Interviewer: What is the target, and where does the binder sit?

Designer: It is a Dyadobacter response regulator, possibly just one domain. A 76-residue minibinder lies against one of its helices and the neighbouring loops. All structures and outcomes here are computed, not measured.

Interviewer: The target sequence is: MFYLFNNHINGTIFKEVRFTQPVTLPLNFMMKICIIDDERICSFLAQKLIKKLVPDSQISHFSNGQEAIDFIAQHRSIVWSLPELIFLDINMPITNGWDFLDILQELKISNYHPLIYISSSSQDVNDIEKAKTYSSVRGYLCKPLTPLMLERILDNTSHNCVC

The starting binder is: SLKNKKKVKEFKEAMKRAYIQLKALLGEEKAEKHGNASSTGQYDVLIELFPEDPDFIEIVKEYKEMFKKVKKRMNQ

Predicted structure:
């Protein structure tokens, strides 16, 4: 299932939301959420927003894909300590978002299947179509991360509209 | 320079994108007031969005210095 979040078309957000299988996160676990983004203001505000909406979350932030990969590789022996939800920017220095996805797949970490949302400042059709080729990518978000997007993402595990 | 002008434009665009998040965090009135400050380079007003957060203060100060450089060249 692939989610497309955008903020266009006459001020109305049209969202393509399809679920083949809901993903349920245990309510008794502290959710580990990761932002991989080099844009300082929007990533700062996204962290504040996530903390407001999910006060018990553990939030981590990396300014590039390499820092994020290094963290994941270092902690791979304890999968439950790894991020469960990742907001991934495409355009980053050093290791971009596409490189991150490729490297993560090649690490082949057993039983580690995070929900990954690509986050971009544009709705380039080529980037959206490329994102769909990655089975690890759950959706594509047009920046910024909003309360509505976050609520939809978090609600999708138990209360999705597939039914 | 053109490099500094591009960075100021990128900052203004980032602040426009941030308006929705600022409204959700701080309310519409405060988001509008401080959004206007970012558009006109009033970064001392902008710091008051999160006045006790050193990371935010550092971010705003960095952009303030870039804005000063662009404004100085426009007056030449």

How do they meet?

Designer: Binder helix 1 runs past target I41, L45, L49 and P144. A binder loop covers target F44, and helix 4 reaches target R40, I41 and F44. Each mutant is made from, and compared with, the incumbent, the best design so far.

Interviewer: What does L22F/F50N do to the binder?

Designer: It ranks far lower. Both original residues touch target L45, and F50 also meets target F44. The mutant has no reliable pose, so crowding at 22 and the missing ring at 50 are only possible causes.

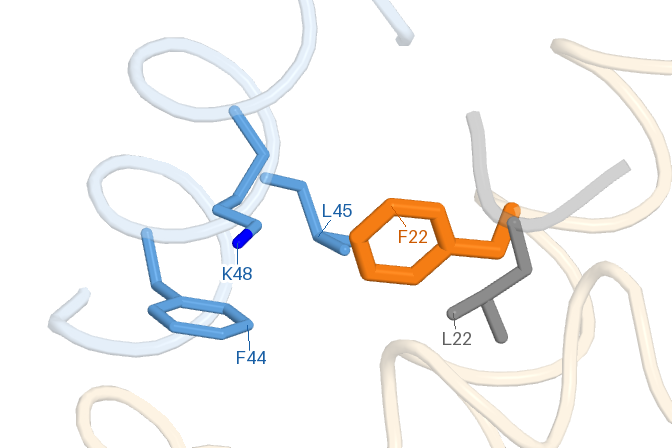
L22F beside target F44, L45 and K48, with the old side chain gray, the new one orange and target residues blue. Throughout, dashed lines are the polar contacts of just the one model drawn; the text follows the consensus of the predictions, so the two can differ.

Interviewer: And F11W/L25M/E58P?

Designer: Predicted affinity decreases sharply. Binder position 11 loses target I41, while M25 trades target K48 for L45. Binder E58 only grazes target R40, but proline there may distort helix 4, which would fit binder I59 also losing target I41.

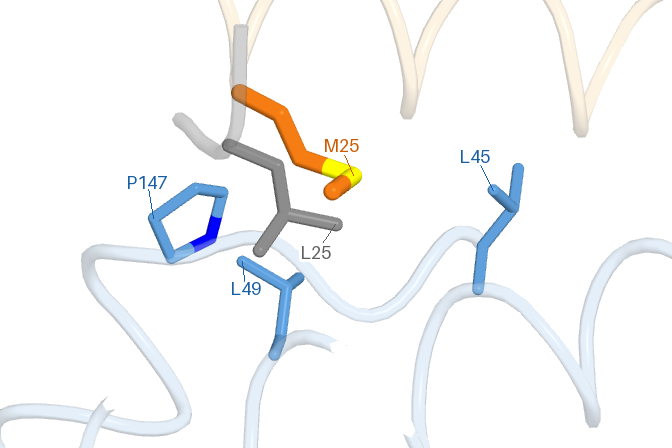
L25M with target L45, L49 and P147.

Interviewer: What about R17A/A18G/D53L?

Designer: It is expected to reduce affinity greatly, and its placement is uncertain. Binder R17 and A18 make only glancing contacts, but D53 forms a salt bridge with target K48, which leucine cannot do. Glycine may also loosen helix 1.

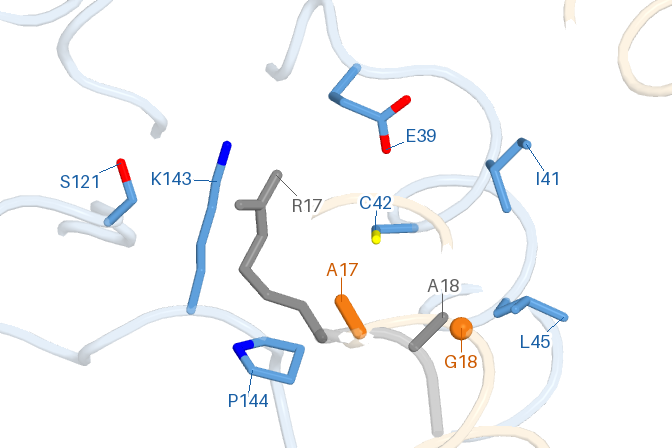
R17A/A18G with target E39, I41, L45, K143 and P144.

Interviewer: How does L25Q/I59L fare?

Designer: It ranks higher and becomes the incumbent. Binder Q25 gives up target K48, keeps L49 and hydrogen-bonds to the backbone of target L45. Binder L59, branched differently from isoleucine, adds target F44 to R40 and I41. Either substitution could be responsible.

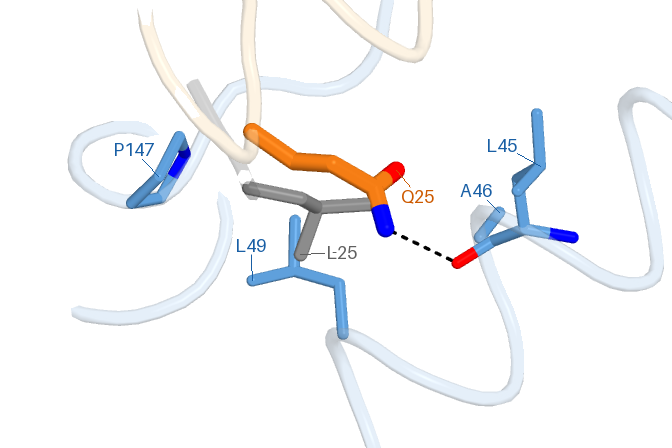
L25Q with target L45, A46, L49 and P147.

Interviewer: Then F56L/L59F?

Designer: That is predicted to diminish binding severely. Binder F56 lies against target I41, F44 and L45, and L59 against target R40, I41 and F44. No dependable pose emerges, but a ring at 59 apparently cannot stand in for this arrangement.

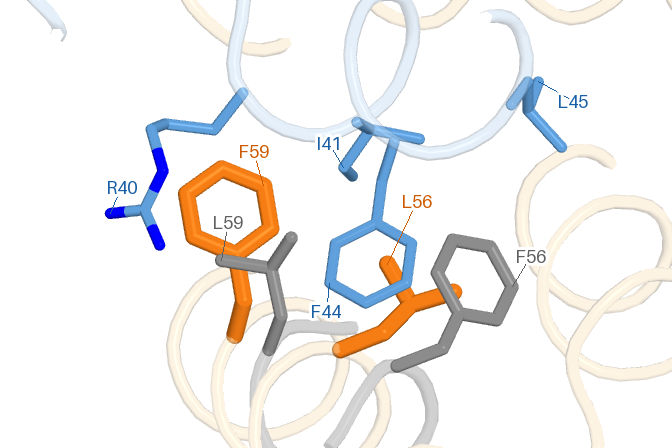
F56L/L59F with target R40, I41, F44 and L45.

Interviewer: What happens with A14H/Q25I/G27T?

Designer: It ranks much lower, with no settled placement. Isoleucine cannot make Q25's side-chain hydrogen bond to target L45. Binder A14 only brushes target E39 and G27 has no lasting contact, though replacing a loop glycine could strain the fold.

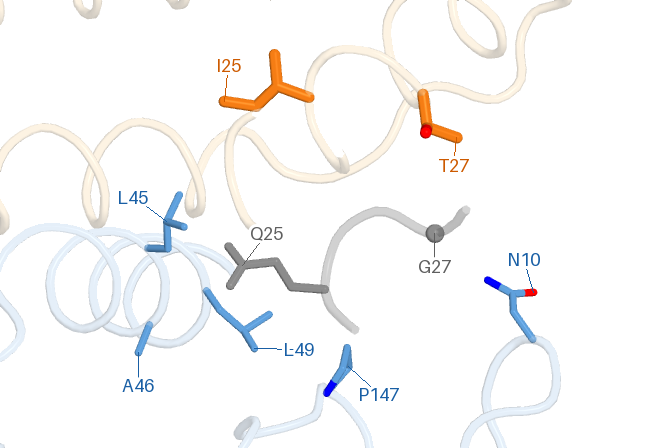
Q25I/G27T with target N10, L45, L49 and P147.

Interviewer: And N4D/Q25L/F50Y?

Designer: Predicted affinity increases, and all three carry forward. The restored L25 exchanges the hydrogen bond for packing across target L45, K48 and L49. Binder Y50 keeps target L45 and swaps K48 for F44, while position 4 stays off the interface. The hydrogen bond seems dispensable, although no substitution earns the credit alone.

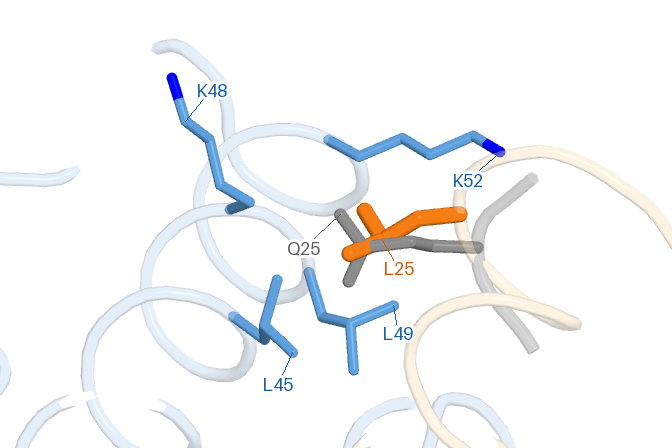
Q25L with target L45, K48, L49 and K52.

Interviewer: What comes of R17Q/Y43E?

Designer: It is expected to reduce affinity substantially. Binder R17 rests against target K143 and P144, and Y43 against target I41. The mutant cannot be placed reliably, but a charged glutamate is plausibly a poor neighbour for that isoleucine.

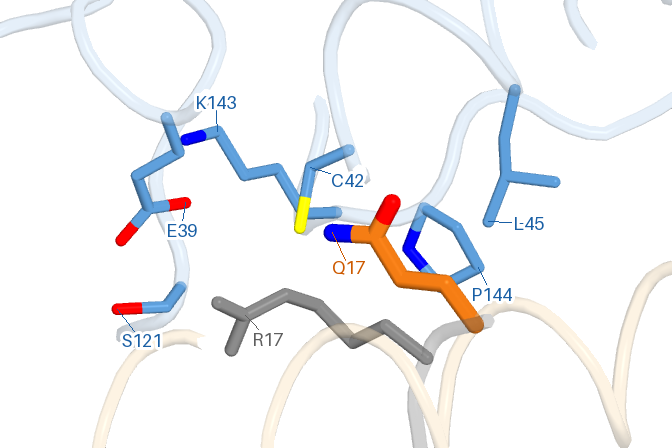
R17Q with target E39, S121, K143 and P144.

Interviewer: How about A14R/L46F?

Designer: It ranks far lower. Binder R14 keeps target E39 and gains a salt bridge with target D38, but F46 loses leucine's contact with target I41, and binder R17 leaves target K143 and P144 for E39. New charge pairs apparently do not repay the lost packing.

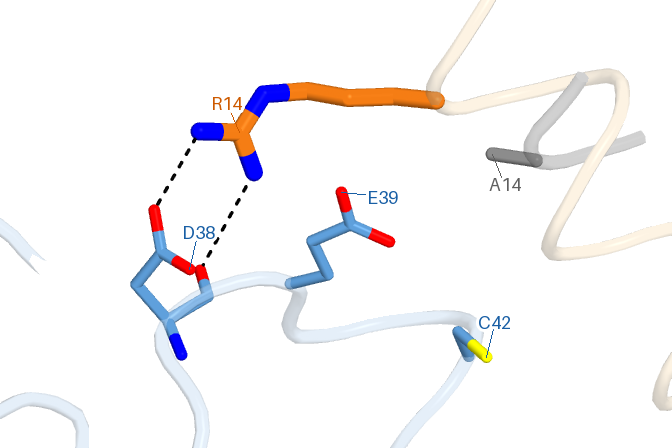
A14R with target D38, E39 and C42.

Interviewer: And A14N/L25G?

Designer: Predicted affinity decreases steeply. Binder N14 still touches target E39. G25 makes a backbone hydrogen bond to target K52 but has no side chain to cover target L45, K48 and L49. Binder L26 takes over those contacts, perhaps through a costly rearrangement.

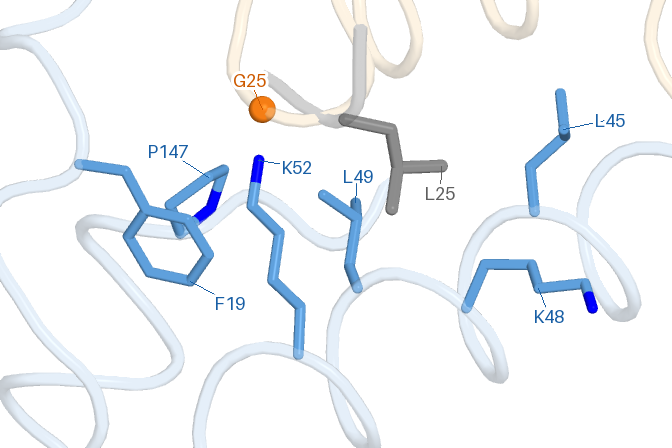
L25G with target L45, K48, L49 and K52.

Interviewer: What does K16F/L59Y do?

Designer: It ranks about level, so the incumbent stays. Binder position 16 has no stable contact before or after. Y59 keeps target R40 but loses I41, suggesting some latitude at this position.

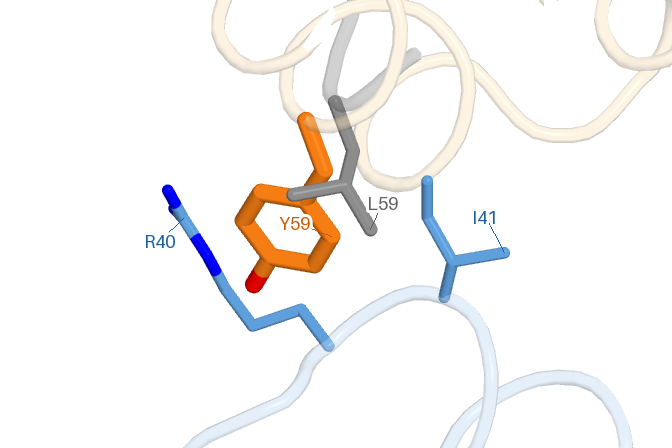
L59Y with target R40 and I41.

Interviewer: What about Q21S/A24T?

Designer: It is predicted to diminish binding greatly. Binder Q21 hydrogen-bonds to the backbone of target C42 and L145 and nestles among C42, L45, L49 and P144. The shorter serine reaches only target L45. Binder T24 preserves alanine's contacts with target K52 and P147, making serine the likelier cause.

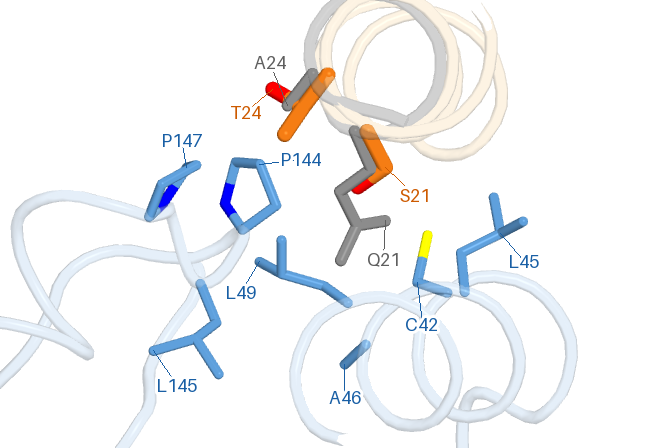
Q21S/A24T with target C42, L45, P144, L145 and P147.

Interviewer: And A18L/Y43E/F56L?

Designer: This mutant ranks far lower and lacks a trustworthy pose. It removes binder rings that meet target I41 and, for F56, target F44 too. Leucine might also be cramped where binder A18 skims target C42 and L45.

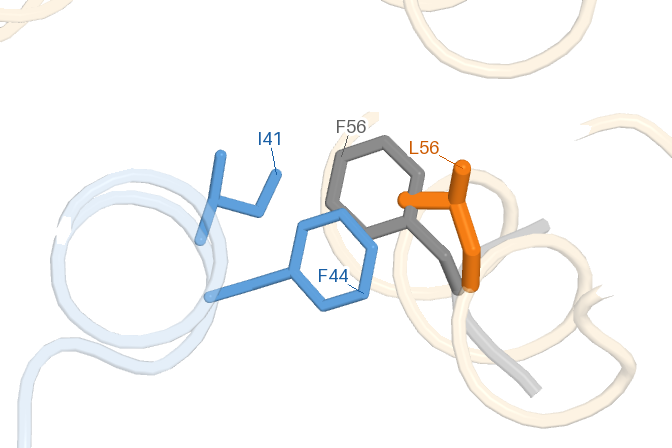
F56L with target I41 and F44.

Interviewer: How does Q21L/V70A fare?

Designer: It is expected to enhance affinity and becomes the incumbent. Binder L21 forfeits glutamine's hydrogen bonds but still contacts target C42, L45 and P144. Given serine's result, filling this space may matter more than bonding within it. Binder E62 also gains a salt bridge with target R40. Position 70 stays off the interface, though it could contribute indirectly.

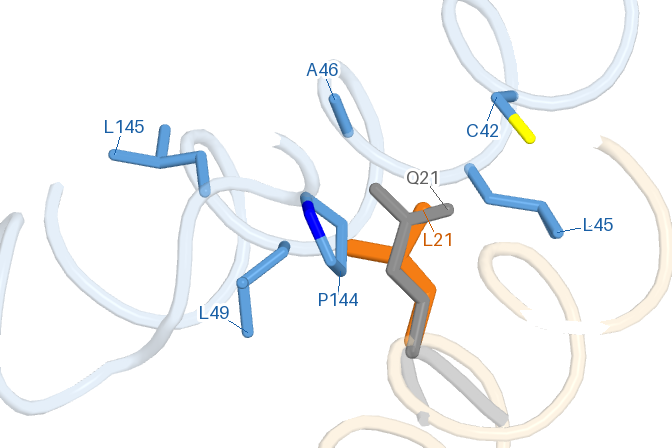
Q21L with target C42, L45, P144 and L145.

Interviewer: What happens with M15F/Y50Q/Y63D?

Designer: Predicted affinity decreases dramatically, and the pose is unresolved. Binder M15 and Y63 cover target I41, Y63 also hydrogen-bonds to the backbone of target R40, and Y50 covers target F44 and L45. Replacing both rings with polar groups probably uncovers this hydrophobic surface.

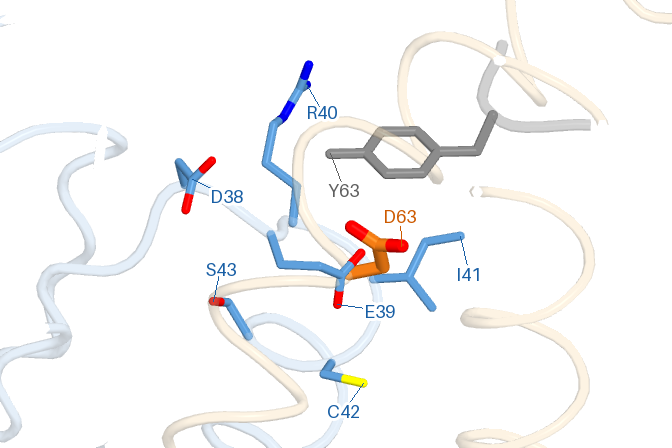
Y63D with target D38, E39, R40 and I41.

Interviewer: And A18M/D53R?

Designer: It ranks much lower. Binder A18 lightly touches target C42 and L45, and D53 leans on target F44. Methionine may crowd the interface and arginine may repel target K48, but without a credible pose both remain guesses.

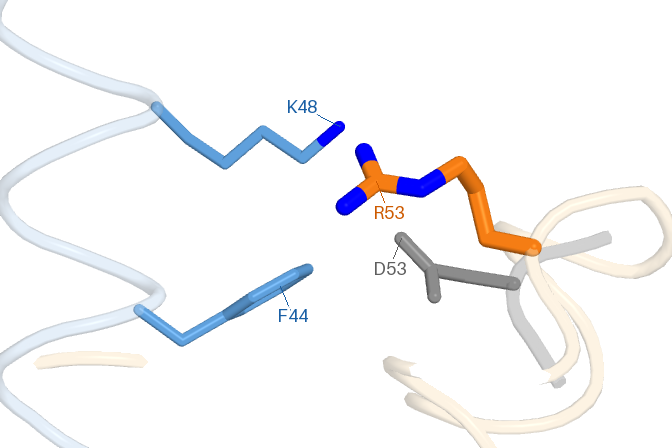
D53R with target F44 and K48.

Interviewer: Which design is best overall?

Designer: The one carrying N4D/Q21L/F50Y/I59L/V70A, which ranks far higher than the start and has a confidently predicted interface. Its sequence is: SLKDKKKVKEFKEAMKRAYILLKALLGEEKAEKHGNASSTGQYDVLIELYPEDPDFIELVKEYKEMFKKAKKRMNQ

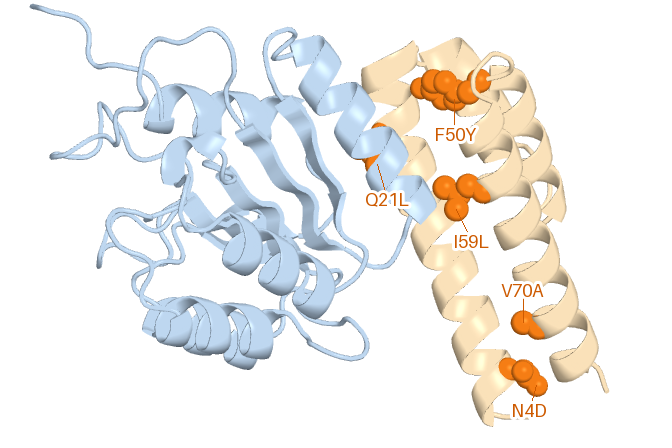
The final complex, with the target pale blue, the binder pale orange and side chains that differ from the start as orange spheres.

Interviewer: So what does this target want from a binder?

Designer: The predictions favor hydrophobic cover over target I41, F44 and L45, though substitutions come in groups, so individual preferences are inferred. On binder helix 1, that means leucine at 21 between target L45 and P144, leucines at 22 and 25 against the target helix, and small alanines at 14 and 18. They favor binder aromatics at 43 and 63 around target I41, supported by binder M15, L46 and the more tolerant position 59, and aromatics at 50 and 56 against target F44. At the edges, binder R17 lies along target K143 and P144, and binder E62 pairs with target R40.

They disfavor replacing those rings with charged or smaller side chains, putting very short residues at 21 or 25, introducing glycine or proline into helices, and gaining salt bridges at the expense of packing.